# Stepwise mutation of a minibinder against a Streptomyces STAS domain-containing protein

The target was a STAS domain-containing protein from Streptomyces.

Target sequence: MNTQPSARVHSYEERGTFVVVVSGEFDMEEQELLLAAWGEAERRNLPVTAVDLSGVTFGDSSFIHGLSQGWLRHRDSGRKLVLAGPLHPRLEMLLDLTGVLEHFDTVASLADALTDSPEEPAG

Starting binder sequence: MRRERLREILRALNEMIAGEDWDREYPGLSEDEILEGFAEMMREFFPDWPADRFRRRIRAYRR

The two are predicted to dock like this:
């Protein structure tokens, strides 16, 4: 039995965008890590959250559920959630298989997410 | 849906997709119950979530 967390989630702010970096193998045991990140996004109240998934080597239905919760929380508060690839092929297959990929705004990389968000609010 | 039920559905679906022995591990859940449980969850987030396409894809994936 593996007693160490198999995934990591950390966050920071860059160029007015809240960045959430997810890495490793994400399953049910790590769901609270994502929930904590969504709470921090709400506290920061930045208009865009970019979720960097390039370090994720495994995700399952709990990951789909966690991402969907983040999407809803951002929509409910008028903030935008963007997923940044490149996506591991198995993760992309899961997102497509479950029919959720088309519901997320996805960009090819974190750099693209930050570049595509140069329009900071004037106020 | 209760939290314990949600976790059970998610775990069972994971084993189903992985091709593992999910029906032995979750003898109280049928395939239809697992798929409908996930669909209920996803419709809370995405009202137009494609439940029929999902079911067809999962069943085809397992063959």
């Amino acid at each position: 039995m593996n007693t160490q967390p198999s995934a990591r989630v950390h966050s920071y702010e860059e160029r007015g965008t809240f960045v959430v970096v997810v890495s490793g193998e994400f399953d049910m045991e790590e769901q609270e890590l994502l929930l904590a990140a969504w709470g921090e996004a709400e506290r920061r109240n930045l208009p865009v959250t970019a979720v960097d998934l390039s370090g994720v080597t495994f995700g399952d239905s709990s990951f789909i559920h966690g991402l969907s919760q983040g999407w809803l929380r951002h929509r409910d508060s008028g903030r935008k959630l963007v997923l940044a690839g490149p996506l591991h092929p198995r993760l992309e297959m899961l997102l497509d298989l479950t029919g959720v990929l088309e519901h997320f705004d996805t960009v090819a990389s974190l750099a693209d997410a930050l570049t595509d968000s140069p329009e900071e609010p004037a106020g | 849906m209760r939290r314990e039920r949600l976790r059970e559905i998610l775990r069972a679906l994971n084993e189903m997709i992985a091709g593992e022995d999910w029906d032995r591990e979750y003898p109280g859940l049928s395939e239809d119950e697992i798929l409908e449980g996930f669909a209920e969850m996803m419709r809370e987030f995405f009202p137009d979530w494609p439940a029929d396409r999902f079911r067809r894809r999962i069943r085809a994936y397992r063959r």

All structures and binding changes described here were computational predictions, not experimental observations.

## Step 1. F38A+M42I

Both mutations fell in binder helix 2, where F38 had rested against target T98 and M42 against target I64. Introducing F38A+M42I was predicted to lower binding sharply, and the starting design remained the running best. The variant could not be placed reliably on the target. Removing an aromatic ring and replacing flexible methionine with a β-branched residue may have disrupted hydrophobic packing, but the two effects were not separated.

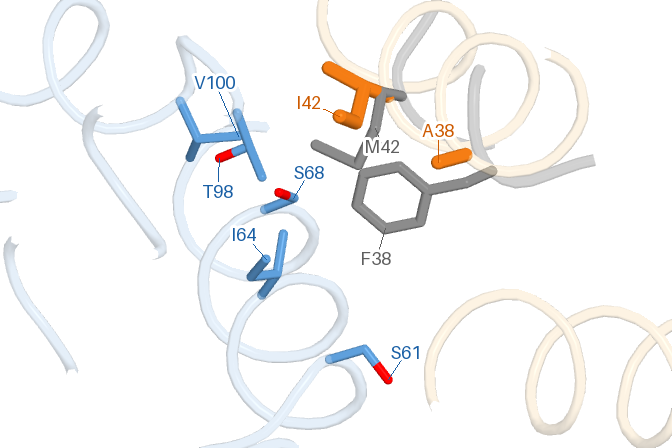
Binder F38A+M42I near target S61, I64, S68, T98 and V100, with old side chains in gray, new ones in orange and target residues in blue. These views use one predicted model apiece and draw its polar contacts as dashes; some don't hold up in repeat predictions, and the text doesn't count them.

## Step 2. L6M+R57Y

Binder L6, in helix 1, had touched target H65. Binder R57, in helix 3, had lain against target D96 and L97, forming a salt bridge with D96 and a hydrogen bond to its backbone. For L6M+R57Y, predicted affinity decreased greatly relative to the running best, and the pair was discarded. No dependable binding geometry emerged. Loss of the positive charge facing target D96 was a plausible cause, although L6M could have contributed.

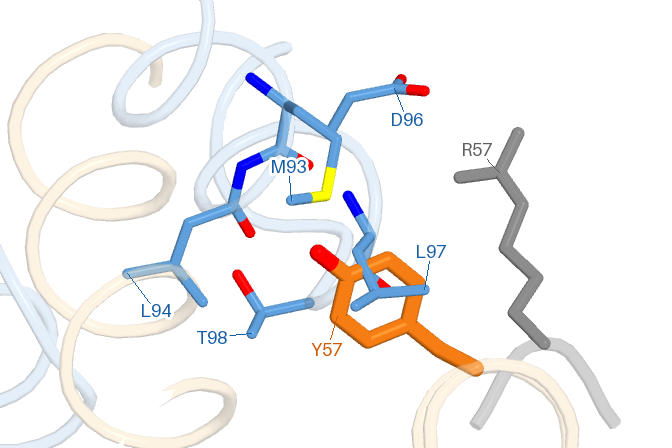
Binder R57Y, superimposed on the earlier design's pose, near target M93, L94, D96, L97 and T98.

## Step 3. F45W

F45, in binder helix 2, had nestled among the helical target residues H65, S68, Q69 and L72. With F45W, modelled binding went down, so phenylalanine was retained. The complex was too uncertain for new contacts to be assigned. The larger indole may have fitted poorly on a surface that accommodated a phenyl ring.

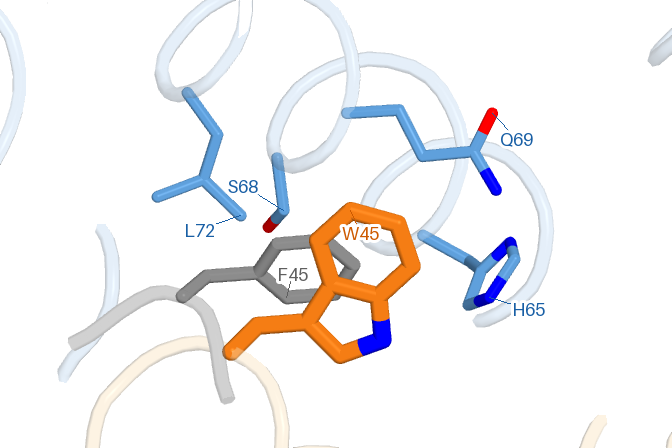
Binder F45W beside target H65, S68, Q69 and L72.

## Step 4. R57I

Binder R57, the partner of target D96 and neighbour of target L97, was next mutated alone. R57I left the computed hold on the target looser than that of the running best and was not kept. Again, no reliable pose was obtained. Isoleucine can supply neither a salt bridge nor a side-chain hydrogen bond, and the result suggested that hydrophobic bulk could not replace the arginine's pairing with target D96.

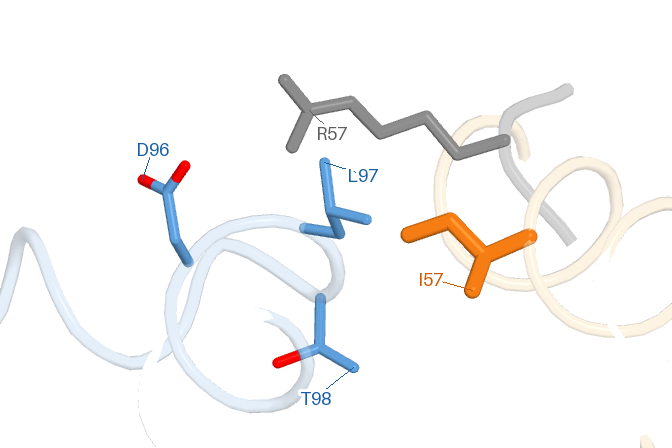
Binder R57I beside target D96, L97 and T98.

## Step 5. P47G

Binder P47 lay in the loop between helices 2 and 3 and had made no persistent contact with the target. Introducing P47G was predicted to raise binding substantially, and the variant became the running best.

G47 made no persistent contact either, but the interface shifted elsewhere. Binder I17 gained packing with target L94, binder F46 with target V100, and binder W49 with target H103. Binder M42 lost its contact with target I64, and W49 its hydrogen bond to the target T98 backbone. Proline restricts the backbone, whereas glycine permits many conformations, so a freer loop may have let the nearby aromatic residues settle more favourably.

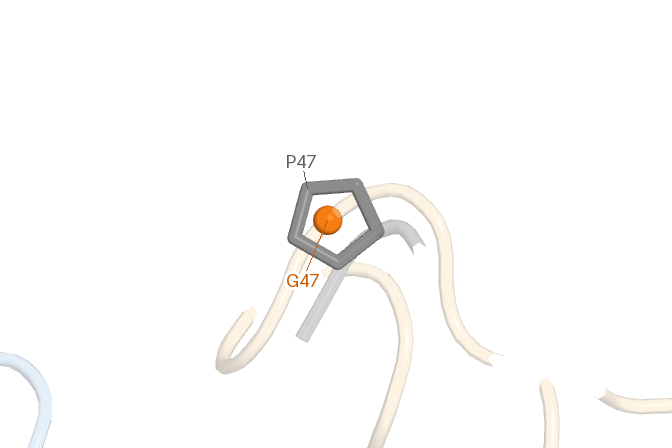
Binder P47G, with no target residue near enough to be drawn.

## Step 6. F45Y+Y61M

Binder F45 had contacted target H65, S68, Q69 and L72, while Y61, in binder helix 3, had covered target M93 and L97. The modelled affinity of F45Y+Y61M fell far below that of the running best, and neither mutation was kept.

Y45 preserved the phenylalanine's contacts and added a hydrogen bond to target H65, but M61 reached only target L97. Much of the shift in step 5 was reversed: binder I17 and F46 lost target L94 and V100, respectively, while binder M42 and W49 recovered their earlier contacts. Either the added hydroxyl or the reduced coverage of target M93 could have been responsible.

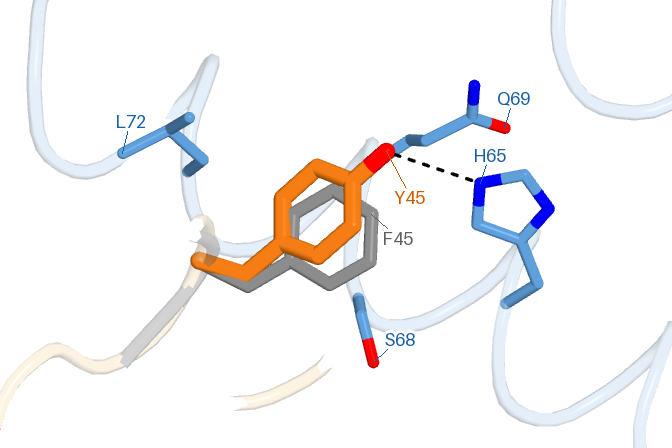
Binder F45Y beside target H65, S68, Q69 and L72.

## Step 7. M42K+F54Y

In the running best, binder M42 only grazed target S68 and V100, and F54, in binder helix 3, leaned on target T98. With M42K+F54Y, predicted binding went down steeply, and the pair was dropped.

K42 donated a hydrogen bond to the target T98 backbone and lay against target V100. Y54 stayed on target T98, and binder F38 gained contact with target I64. These added contacts did not explain the decline. One possibility was the cost of stripping water from a charge and a hydroxyl in a largely nonpolar region.

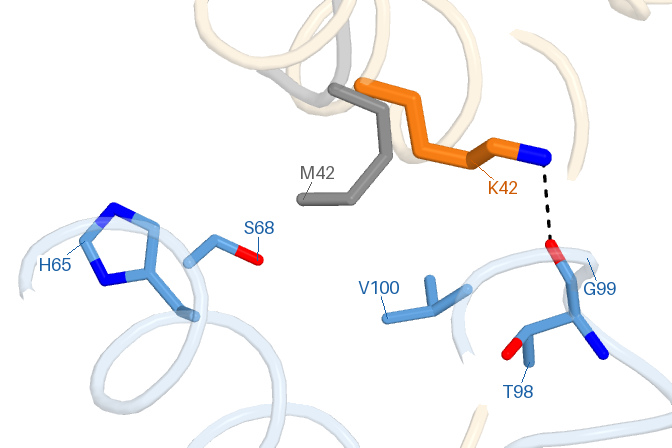
Binder M42K near target H65, S68, T98, G99 and V100.

## Step 8. F54Y

F54Y was then made alone, adding a hydroxyl to the binder ring that contacted target T98. It left the computed hold on the target much looser, and the running best was unchanged.

Y54 touched target T98 and G99 and formed a hydrogen bond with target E102. Binder F38 gained target I64, whereas binder I17 and F46 lost target L94 and V100. F54Y was thus sufficient for a large predicted loss, leaving the separate effect of M42K unknown. The new hydrogen bond apparently did not repay the cost of accommodating a more polar ring.

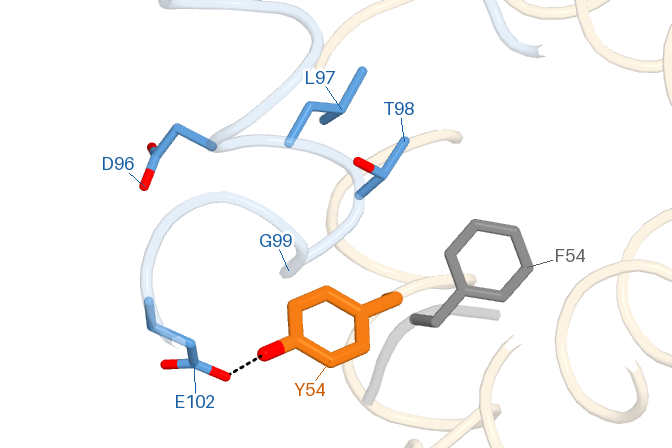
Binder F54Y near target D96, L97, T98, G99 and E102.

## Step 9. F54H

The same binder phenylalanine on target T98 was replaced by a smaller ring, that of histidine. Introducing F54H was predicted to lower binding greatly, and F54 was retained.

H54 contacted target T98 and G99, and binder F38 again reached target I64. Binder L10 lost target S62, and binder F46 lost target V100. Because both a larger and a smaller ring fared poorly, size alone was an unlikely explanation. Both added polarity, which suggested that this position favoured a wholly nonpolar side chain.

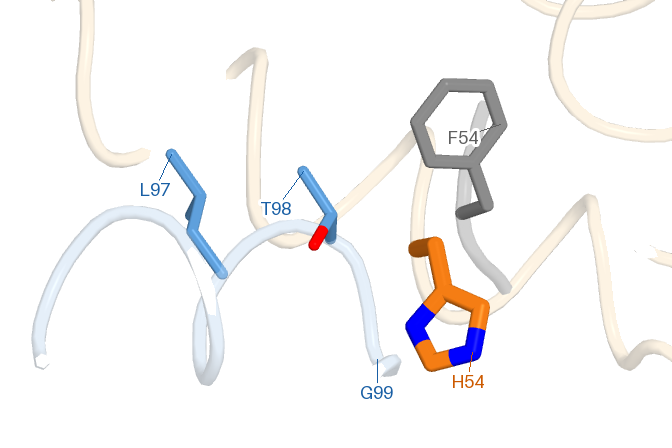
Binder F54H beside target L97, T98 and G99.

## Step 10. N14D

N14, in binder helix 1, had lain against target D60 and formed hydrogen bonds with D60 and with both the side chain and backbone of target S61. For N14D, predicted affinity increased relative to the running best, and the mutation was carried forward with P47G.

D14 kept the hydrogen bonds to target S61 and packed against both S61 and D60. It no longer hydrogen-bonded to target D60, and it placed a like charge nearby, which would ordinarily be unfavourable. However, target S61 lay at the start of a helix, where exposed backbone amides often suit a carboxylate. Stronger hydrogen bonding there may have outweighed the repulsion.

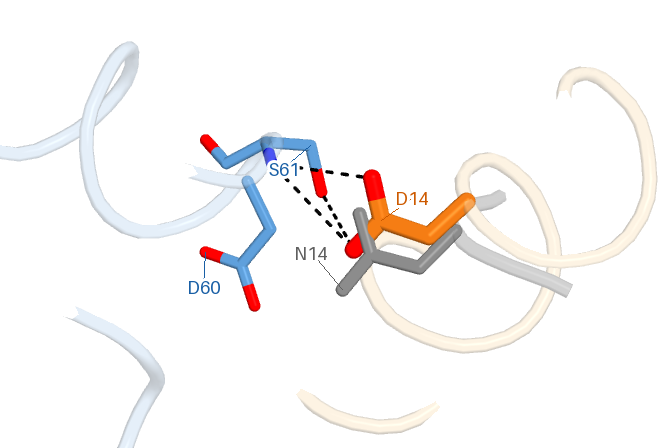
Binder N14D beside target D60 and S61.

## Step 11. W49Y+R63Q

W49, in the loop after binder helix 2, had rested on target H103. The binder's C-terminal R63 had no lasting target contact. With W49Y+R63Q, modelled binding went up, and both mutations entered the running best.

Y49 exchanged the target H103 contact for a hydrogen bond to the target T98 backbone, and binder I17 lost target L94. Q63 remained unengaged. The hydrogen bond was a plausible source of the gain, but an effect of removing the terminal arginine's charge could not be excluded.

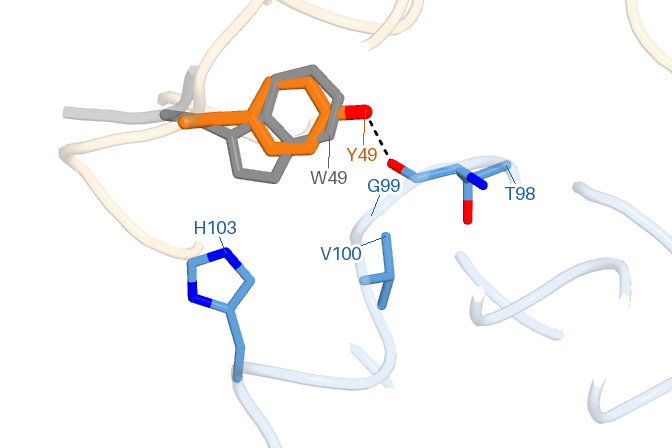
Binder W49Y near target T98, G99, V100 and H103.

## Step 12. L6R+A60E

Binder L6 had contacted target H65, whereas A60, in binder helix 3, had no consistent partner on the target. L6R+A60E left the predicted hold about as it was, and the pair was not adopted. R6 still lay against target H65, and E60 found no partner. A salt bridge appeared between binder R11 and target E29, with no evident net benefit.

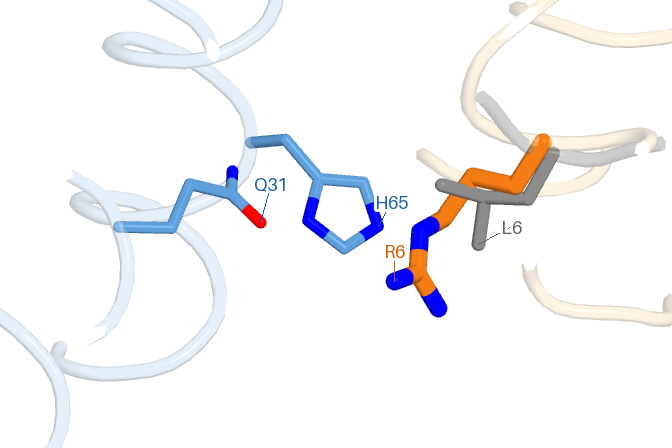
Binder L6R near target Q31 and H65.

## Step 13. L6R

The binder leucine beside target H65 was next changed to arginine without A60E. Introducing L6R was predicted to leave binding essentially intact, and the running best stood. R6 maintained the contact with target H65, probably because the long aliphatic portion of arginine could stand in for leucine.

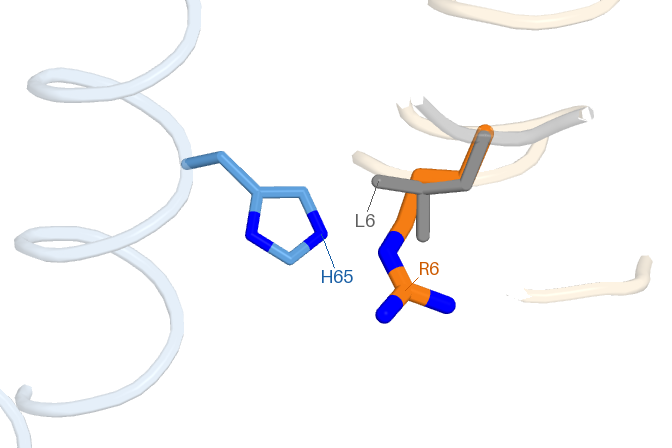
Binder L6R beside target H65.

## Step 14. R2S

R2, in the binder's N-terminal loop, had not engaged the target consistently. The computed affinity of R2S roughly matched that of the running best, and the mutation was not carried forward. S2 was likewise unengaged, suggesting that neither length nor charge mattered much here.

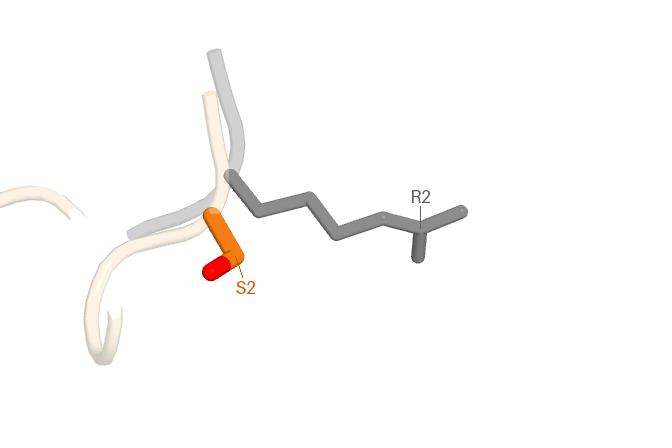
Binder R2S, with no target residue close enough to be shown.

## Step 15. R43Q

R43 lay in binder helix 2 and had formed no stable target contact. With R43Q, predicted binding stayed about level, and arginine was retained. Q43 also formed no stable contact, consistent with a position outside the interface that tolerated another polar residue.

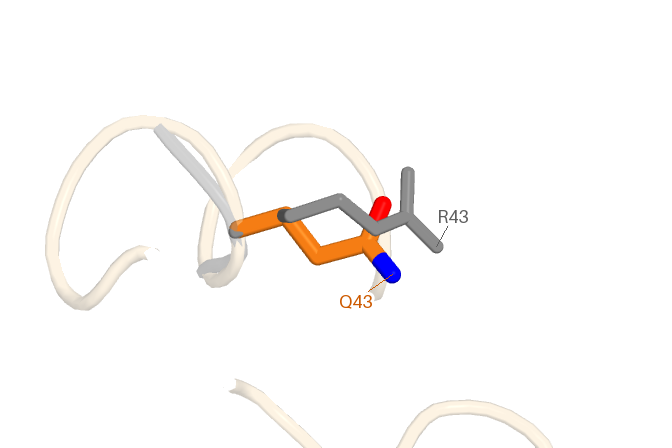
Binder R43Q, with no target residue within drawing range.

## Step 16. R11Y+F45Q

R11, in binder helix 1, had touched target M28, and binder F45 had spanned target H65, S68, Q69 and L72. R11Y+F45Q left the modelled hold looser than that of the running best, and the pair was discarded.

Y11 kept the contact with target M28. Q45 retained target S68 and Q69 but lost H65 and L72, and binder L10 also lost target H65. Reduced packing along this target helix was a likely cause, although F45Q was not tested alone.

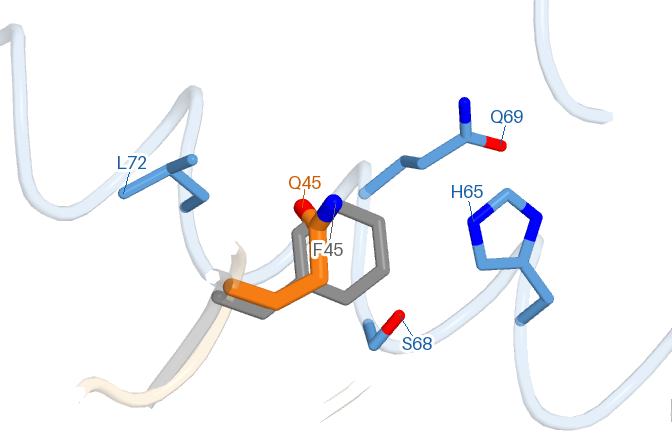
Binder F45Q beside target H65, S68, Q69 and L72.

## Final design and target preferences

The best design overall carried N14D+P47G+W49Y+R63Q. Its interface was modelled with confidence, and its predicted binding was far better than that of the starting design.

Final binder sequence: MRRERLREILRALDEMIAGEDWDREYPGLSEDEILEGFAEMMREFFGDYPADRFRRRIRAYRQ

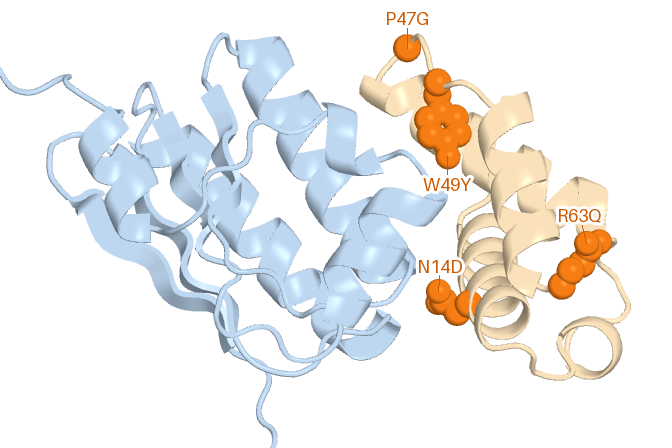
The final complex, with the target in pale blue, the binder in pale orange and side chains that differ from the start as orange spheres.

The predictions favoured a largely hydrophobic interface built around phenylalanines. Binder F45 lay along target H65, S68, Q69 and L72; binder F46 met target S68, W71, V100, H103 and F104; and binder F38 and F54 covered target T98. Binder I17, I58 and Y61 gathered around target L97, and binder L10 spanned target M28, S61, S62 and H65. Of these binder positions, only 45 and 54 were tested singly, and both preferred phenylalanine to the replacements tried.

Among polar contacts, the predictions favoured aspartate at binder position 14, facing target S61, and arginine at 57, paired with target D96. They also favoured glycine in the binder loop at 47 and, together with R63Q, a tyrosine at 49 that reached the target T98 backbone. The mutations L6R, R2S and R43Q made little difference.

The predictions disfavoured polar rings at binder position 54, tryptophan at 45 and loss of the arginine at 57. Paired mutations involving binder F38, M42, F45 or Y61 also fared poorly. Added hydrogen bonds did not reliably improve predicted binding, particularly when they brought polar groups into the hydrophobic part of the interface.